# A nanobody against a Sorangium TIGR00266 family protein

The nanobody covers a surface of this Sorangium TIGR00266 family protein where β-strands lie beside a helical stretch rich in tryptophan and leucine. All structures and binding outcomes here are computed, and none is measured.

Target sequence: MQVNLLYRPSQALAQCWLDPGERVFAESGALVGMSTNVRVETQSGGIMSGLKRMLAGESFYRNAFAAQGGRGEVLFATPLSGDMAVLEVGDRQWCVQSSAYVASSPDVEVRTRSSGLRGFFSGAGLFALETAGQGQMIIGAFGALEELEVRGHVVIDTGHIAAWESTLACRIGKNTSTWLGTWLSGEGLVCHVEGNGSLWVQSRNAGRYGAAIGARLAPRQP

Starting nanobody: EVQLVESGGGLVQPGGSLRLSCAASGFTISNYIMAWFRQAPGKEREFVAESDTSGNTGYGASVVGRFTMSRDDSKNTVYLQMNSLRAEDTAVYYCAAAVPIRPYVFQEYWGQGTLVTVSS

Predicted complex (target, then binder):
């Protein structure tokens, strides 16, 4: 799969070129467009095997797109304006917040993280995913997207995390458990990231954006 | 390699005094927020003192008026002068440093700690 990131850095669009018979998997709702020889594969053991298989809630639903008879083109975007990056999966494995996942090659397995961080983003309706296997994964950000190298201990506002290497230890803590809590978000949650590896950060906080918009909407009745 | 090495811990009687030192290497403390924390057995880590890059200091409520933090930029070292020590001051004392990478991301460094025991 060849990936070109168009219109960077503010309004990135992922252009995926597929060889004949090649597939790409993508987050539901990421599709912008595709060539006429690309089909959406809804199932072969069906939607029920992918969609309704909830033995522990670890399945992450994705659409598949396959090139037929020739080279195919598929275009993906995120709902919020920002940048994108292509991450290599294999020797490096990633954890990614659910809203940052865009697409991945077929041999990249993506699952909900079943322990430790499940409530990490629950207030925003987000959760962490983790990768296995080998290939490419496309991530998107709200705002700017940049890779920081962690050496030792880094503290970050949870709303600004896009992805991190799975070898990094990431622990949610209260602002009161760090001396920097008054500096960081007033929402009281930070992530303590420790080890050696990459941390991808986004310059905007989707939760704060949603709260700002929500303050201008009529209150919902119980 | 960045390191913070605490020293000066030990056994002291109630009402006594002790001076802790934290020597920094791999960075210049003048550009960092420096702090002291402590952790007693079975308790959460507690903020003790901080010194910002302008030399302003702040103290935890349990130690204000008794402890004084200072820094010596020429030796790349911070100090904690602990006076009027009490049994409840018994803890492992940690030196910490922090610098913002971004408004929402901080690099932190921590020392290994030095034990202070206040007992008769």
């Amino acid at each position: 799969m060849q990936v070109n990131l168009l219109y960077r850095p503010s309004q990135a669009l992922a252009q995926c070129w597929l060889d004949p018979g090649e597939r790409v998997f993508a987050e539901s709702g990421a599709l912008v467009g595709m060539s006429t020889n690309v089909r959406v594969e809804t199932q072969s053991g069906g939607i029920m095997s992918g969609l309704k298989r909830m033995l522990a809630g670890e399945s992450f639903y994705r659409n598949a797109f396959a090139a037929q008879g020739g080279r195919g083109e598929v275009l993906f975007a995120t709902p919020l304006s920002g940048d994108m990056a292509v991450l290599e999966v294999g020797d490096r494995q990633w954890c990614v917040q659910s809203s940052a996942y865009v697409a991945s090659s077929p041999d990249v397995e993506v699952r909900t993280r079943s322990s430790g961080l499940r409530g990490f983003f629950s207030g925003a309706g987000l959760f962490a995913l983790e990768t296995a296997g080998q290939g490419q994964m496309i991530i998107g950000a709200f705002g700017a997207l940049e890779e920081l190298e962690v050496r030792g201990h880094v503290v970050i506002d949870t709303g600004h995390i896009a992805a991190w290497e799975s070898t990094l230890a990431c622990r949610i803590g209260k602002n009161t458990s760090t001396w920097l809590g008054t500096w960081l978000s007033g929402e009281g949650l930070v992530c303590h990231v420790e080890g050696n590896g990459s941390l991808w950060v986004q310059s905007r906080n989707a939760g704060r954006y949603g709260a700002a918009i929500g303050a201008r909407l009529a209150p919902r009745q119980p | 390699e960045v390191q913070l090495v605490e020293s000066g811990g030990g056994l002291v009687q109630p009402g006594g005094s002790l001076r802790l030192s934290c020597a920094a290497s791999g960075f210049t403390i003048s550009n960092y927020i420096m702090a002291w924390f402590r952790q007693a057995p079975g308790k959460e880590r507690e903020f003790v003192a901080e010194s910002d890059t302008s030399g302003n200091t702040g103290y935890g409520a349990s130690v204000v008026g008794r402890f004084t933090m200072s820094r010596d930029d020429s030796k790349n070292t911070v100090y904690l002068q602990m006076n009027s020590l009490r049994a409840e001051d018994t803890a492992v004392y940690y030196c910490a440093a922090a610098v913002p990478i971004r408004p929402y991301v901080f690099q932190e460094y921590w020392g290994q700690g030095t034990l202070v025991t206040v007992s008769s």

Numbering is sequential along each chain, with no antibody scheme applied. The parent is the best design so far.

## 1. I101Q/R102A/V105T

Compared with the parent, I101Q/R102A/V105T produces much looser predicted binding. In the parent's CDR3, I101 and V105 touch target L148, V105 also meets target I156, and R102 forms a salt bridge with target E146. The variant has no reliable pose, plausibly because nonpolar contact and a charge pair go together.

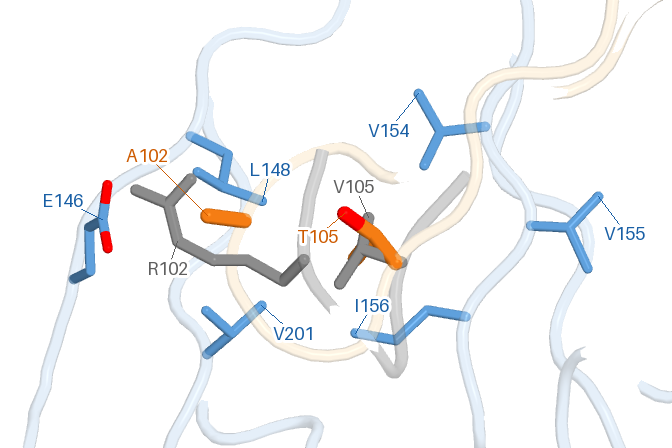
V105T and R102A near target E146, L148 and I156, with old side chains gray, new ones orange and target residues blue. Only one of the repeated predictions is pictured each time, with dashes for its possible hydrogen bonds; some don't hold up in repeat predictions, and the text doesn't count them.

## 2. R102L/Y104L/Q107L

R102L/Y104L/Q107L is predicted to be highly detrimental. In the parent, Y104 rests against target H160, V201 and S203, while Q107 hydrogen-bonds to the backbone of target R151 and H153. Leucines cannot reproduce the ring, these bonds or R102's salt bridge, and the variant's placement is uncertain.

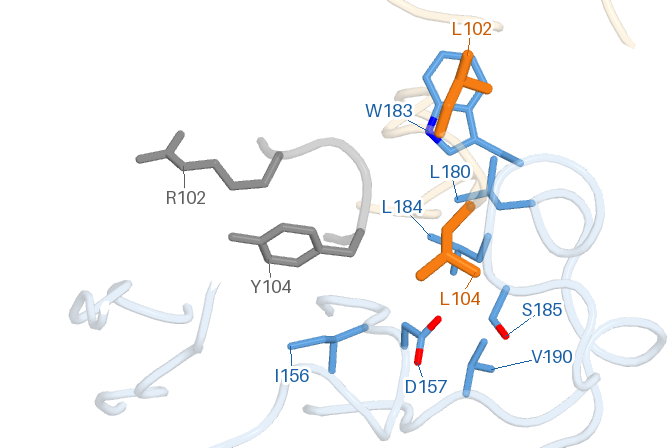
Y104L and R102L, laid onto the parent's pose, with target I156, D157 and L184.

## 3. E108V

Swapped into the parent, E108V boosts predicted binding. This CDR3 position keeps its backbone hydrogen bond with target H153, but gives up side-chain bonds to target H153 and W179 and contact with V155 and L180. Valine instead sits against H153 and W179.

Elsewhere, binder I33 reaches target L180, A96 reaches target W179 and W110 hydrogen-bonds to target H153, while I101 leaves target L148. A small, uncharged side chain may let its neighbours settle around this largely nonpolar patch. The variant becomes the parent.

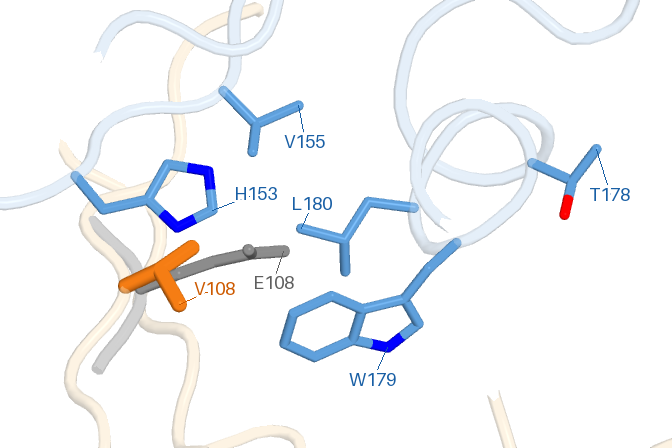
E108V beside target H153, V155, W179 and L180.

## 4. S54R

S54R gives predicted binding about equivalent to the parent's. Neither side chain at this CDR2 position steadily touches the target, and binder D52 loses contact with target W183 at no evident cost.

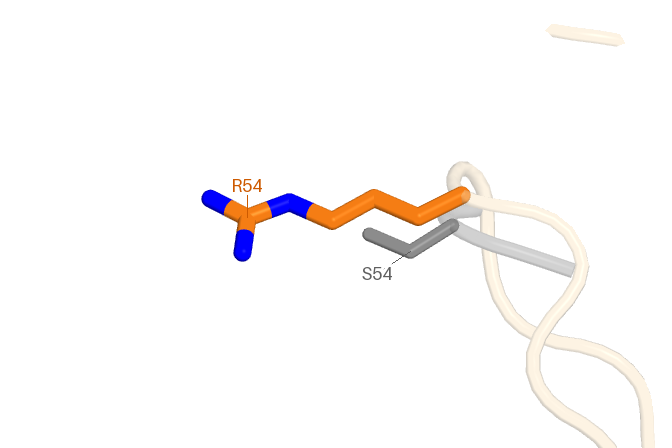
S54R, with no target residue close enough to draw.

## 5. I33L/R102S/F106L

Applied to the parent, I33L/R102S/F106L is predicted to be detrimental. S102 loses the salt bridge, L106 keeps its backbone bond with target V155 but lets go of target L184, and L33 in CDR1 trades target L180 for W179. Binder Y104 also loses its backbone bond with target D157. New hydrogen bonds from binder E50 to target T178 and W179 apparently do not compensate.

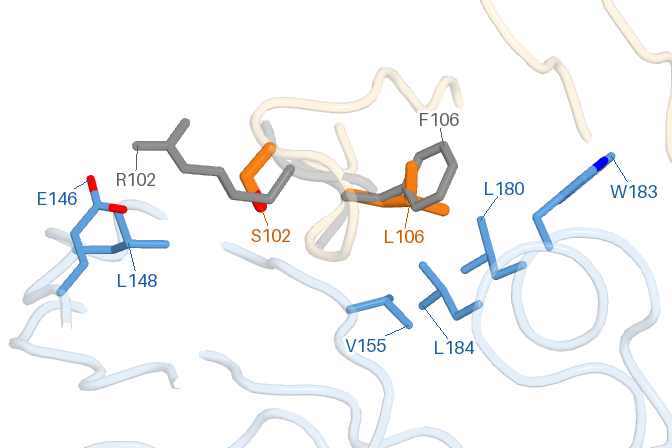
F106L and R102S with target E146, V155, L180 and L184.

## 6. I33W/Y104N/F106S

I33W/Y104N/F106S severely impairs modelled binding. The parent's I33 and F106 lie against the target helix at L180, W183 and L184. Two CDR3 rings become small polar groups while CDR1 gains bulk; either could explain why no dependable pose emerges.

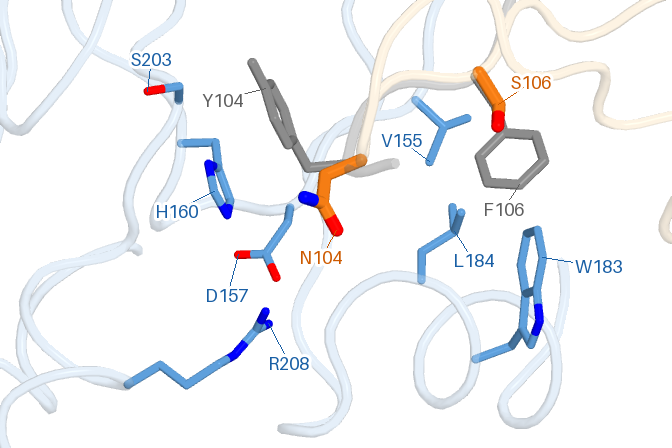
Y104N and F106S with target V155, D157, H160 and L184.

## 7. A98M/F106N/V108F

A98M/F106N/V108F produces looser predicted binding. N106 retains the backbone bond but loses packing against target L180 and L184, and M98 keeps target W179 but loses L180. Although F108 picks up target V155 and L180, the polar asparagine probably suits the helix's leucines poorly.

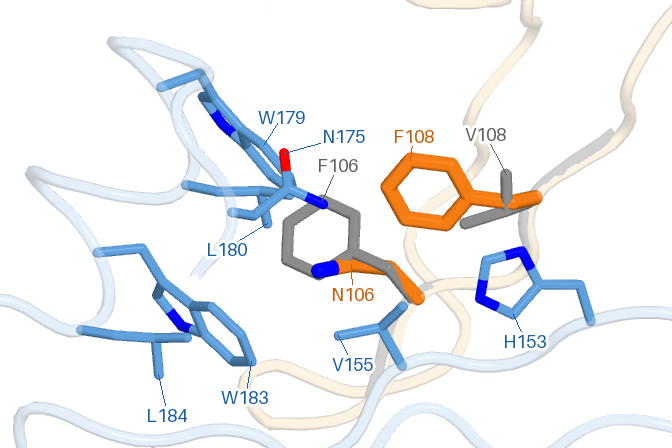
F106N and V108F with target H153, V155, L180 and L184.

## 8. D52L/R102Y/F106I

D52L/R102Y/F106I is predicted to be roughly neutral. Y102 replaces the salt bridge with packing against target E146, L148 and V201. I106 keeps the backbone bond and touches target W183 and L184, while L52 leaves W183. New nonpolar contacts may offset those lost, and the parent is retained.

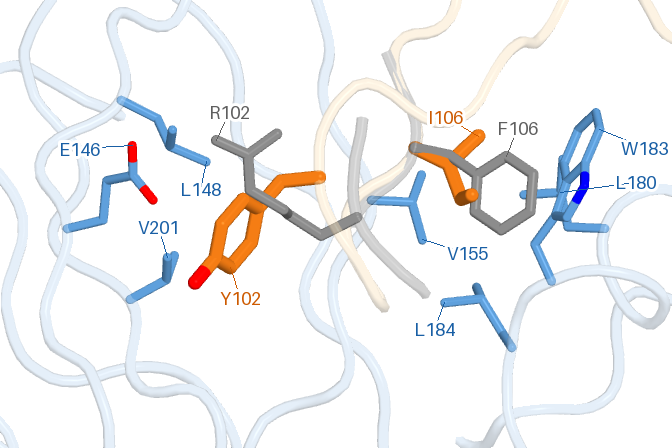
F106I and R102Y with target E146, L148, W183 and L184.

## 9. A96F/V105M/Q107W

Introduced into the parent, A96F/V105M/Q107W impairs predicted binding. F96 still touches target W179, and M105 adds target V154 and V201. W107 lies against target V150, H153 and V154 but lacks glutamine's hydrogen bonds. Binder I33, A35 and D52 lose helix contacts, so the added bulk may also disturb the fit.

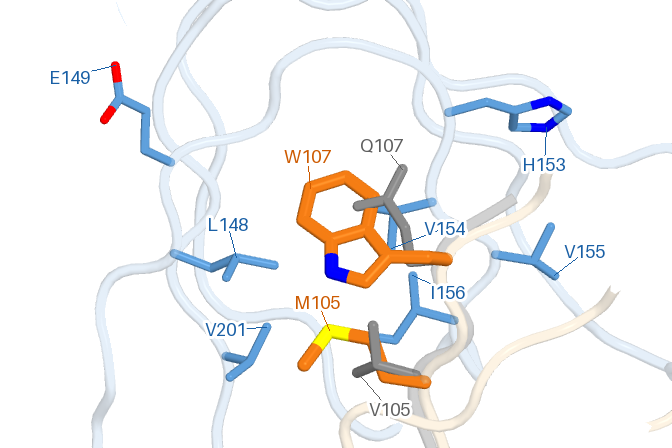
V105M and Q107W with target H153, V154, I156 and V201.

## 10. E50D/D52F/R102Y

Relative to the parent, E50D/D52F/R102Y gives looser computed binding. In CDR2, the shorter D50 loses the hydrogen bond to target W179, while F52 stays against target W183. Y102 packs as in variant 8, and binder Y104 exchanges target V201 and S203 for L184 and R208. The lost bond or that shift could be responsible.

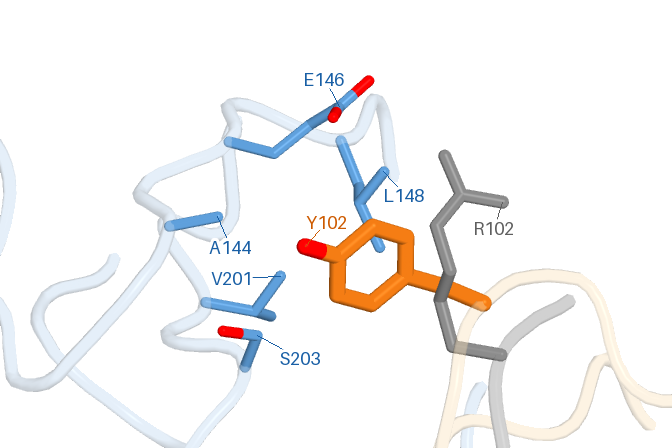
R102Y beside target E146, L148 and V201.

## 11. A35G/P103F/Y104G

A35G/P103F/Y104G is expected to be detrimental to binding. G35 only grazes target W179, and G104 loses both the ring's packing and the backbone bond with target D157. F103 reaches target E146, V201, Q202 and S203, but a neighbouring ring apparently cannot make up for the small, flexible glycines.

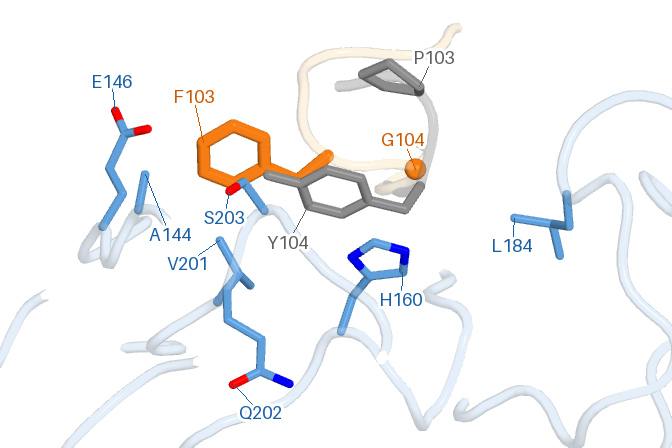
Y104G and P103F with target H160, V201, Q202 and S203.

## 12. N31D

N31D leaves predicted binding essentially unaltered. This CDR1 position has no stable target contact as either amide or acid, and the parent stays.

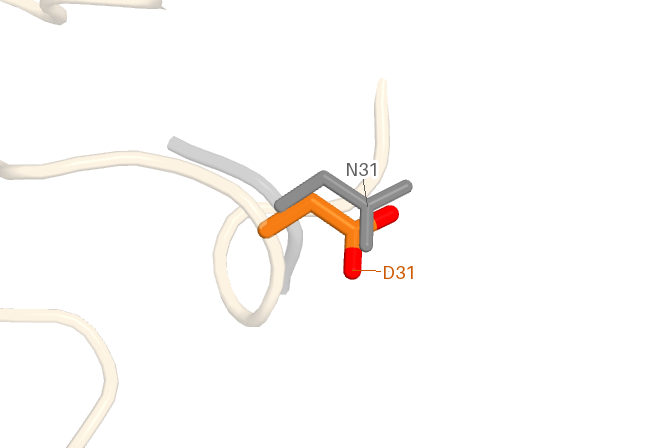
N31D, with no target residue near enough to show.

## 13. D52L/R102Y/V108P

D52L/R102Y/V108P produces far looser predicted binding. No trustworthy pose is found. Since D52L and R102Y are tolerated in variant 8, suspicion falls on proline, which restricts the backbone and lacks the amide hydrogen that may be needed to pair with target H153.

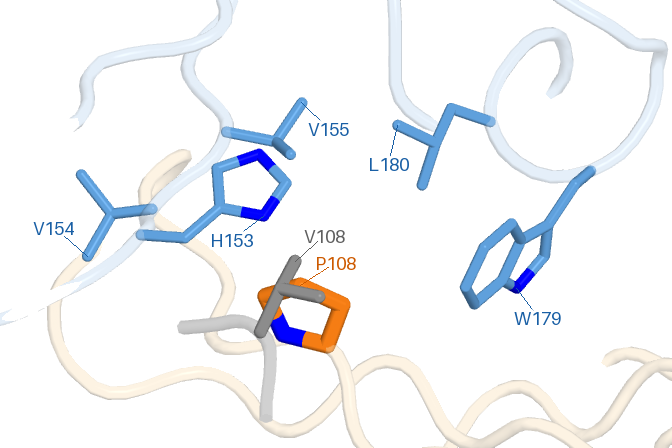
V108P beside target H153, V155 and W179.

## 14. R102A

On its own, R102A is predicted to be detrimental. The salt bridge with target E146 disappears and alanine, unlike tyrosine, offers no replacement contact. The penalty is smaller than in variant 1, suggesting that the other mutations there add to it.

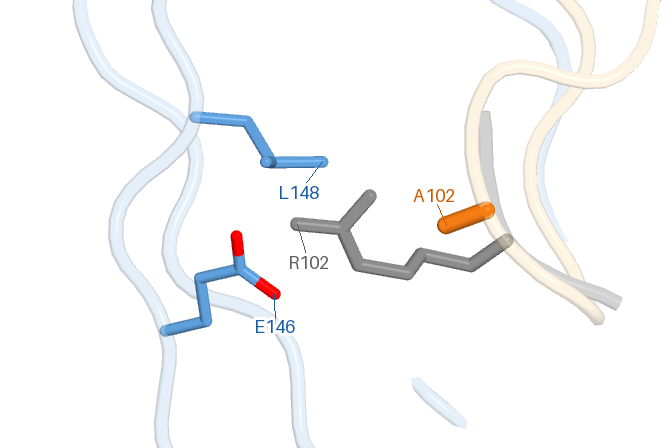
R102A with target E146 and L148.

## 15. D52I

Swapped into the parent, D52I does not appreciably alter modelled binding. The position loses contact with target W183, and binder I33 leaves target L180, so both contacts appear dispensable.

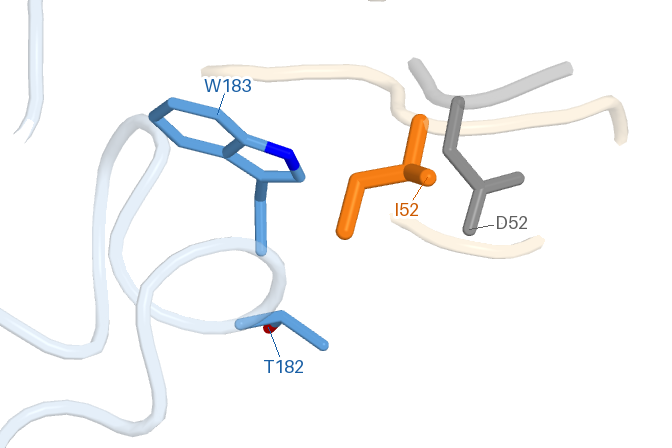
D52I near target T182 and W183.

## 16. Y104N

Y104N alone gives much looser predicted binding than the parent. The variant cannot be placed with confidence. Asparagine is probably too small and polar to replace the ring against target H160, V201 and S203, a loss that could suffice to explain variant 6.

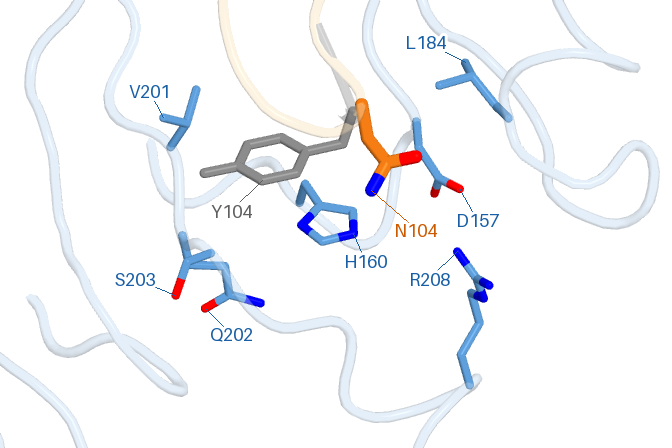
Y104N with target D157, H160, V201 and S203.

## 17. N31D/P100R/V105L

N31D/P100R/V105L is predicted to be strongly beneficial. Where P100 has no stable contact, R100 hydrogen-bonds to the backbone of target W183. L105 keeps target I156 and trades L148 for V154, and binder Y104 now touches I156 too.

D31 still makes no steady contact and is neutral alone, so the gain probably comes from the new bond, a better nonpolar fit on the strand, or both. All three mutations are carried forward.

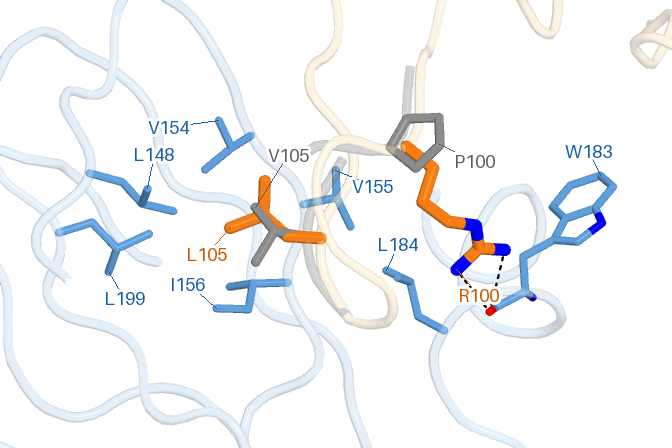
V105L and P100R with target L148, V154, I156 and W183.

## What the target wants from a binder

The best design is variant 17, carrying N31D/P100R/V105L/E108V. Its predicted binding is far better than the starting nanobody's, with moderate confidence in the modelled interface.

Final sequence: EVQLVESGGGLVQPGGSLRLSCAASGFTISDYIMAWFRQAPGKEREFVAESDTSGNTGYGASVVGRFTMSRDDSKNTVYLQMNSLRAEDTAVYYCAAAVRIRPYLFQVYWGQGTLVTVSS

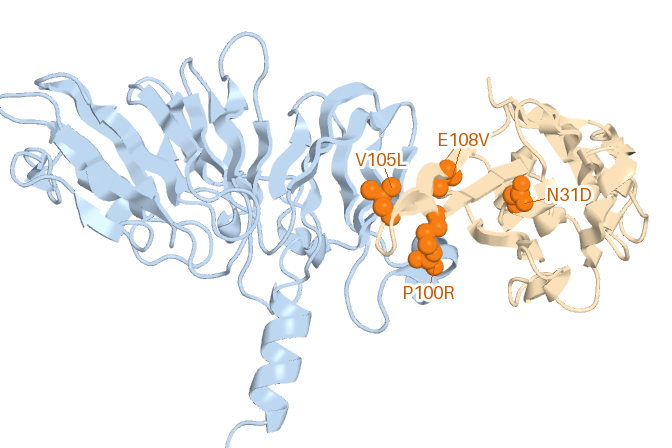
The final complex, with the target pale blue, the binder pale orange and side chains that differ from the start as orange spheres.

The predictions favor a CDR3 that runs along the target strand, with binder positions 104, 106 and 108 pairing backbone to backbone with target D157, V155 and H153. They favor tyrosine at 104, valine over glutamate at 108, and arginine at 102 facing target E146, though tyrosine may serve there. Evidence from combined mutations supports arginine at 100, leucine at 105, phenylalanine or perhaps isoleucine at 106, and glutamine at 107.

Around target W179, the favored design keeps small alanines at 35, 96 and 98, framework rings F37 and F47, and a hydrogen bond from E50. Binder positions 31, 52 and 54 tolerate the single mutations tried. The predictions argue against removing the ring at 104 or truncating 102 and, less directly, against small polar residues at 105 or 106 and proline at 108.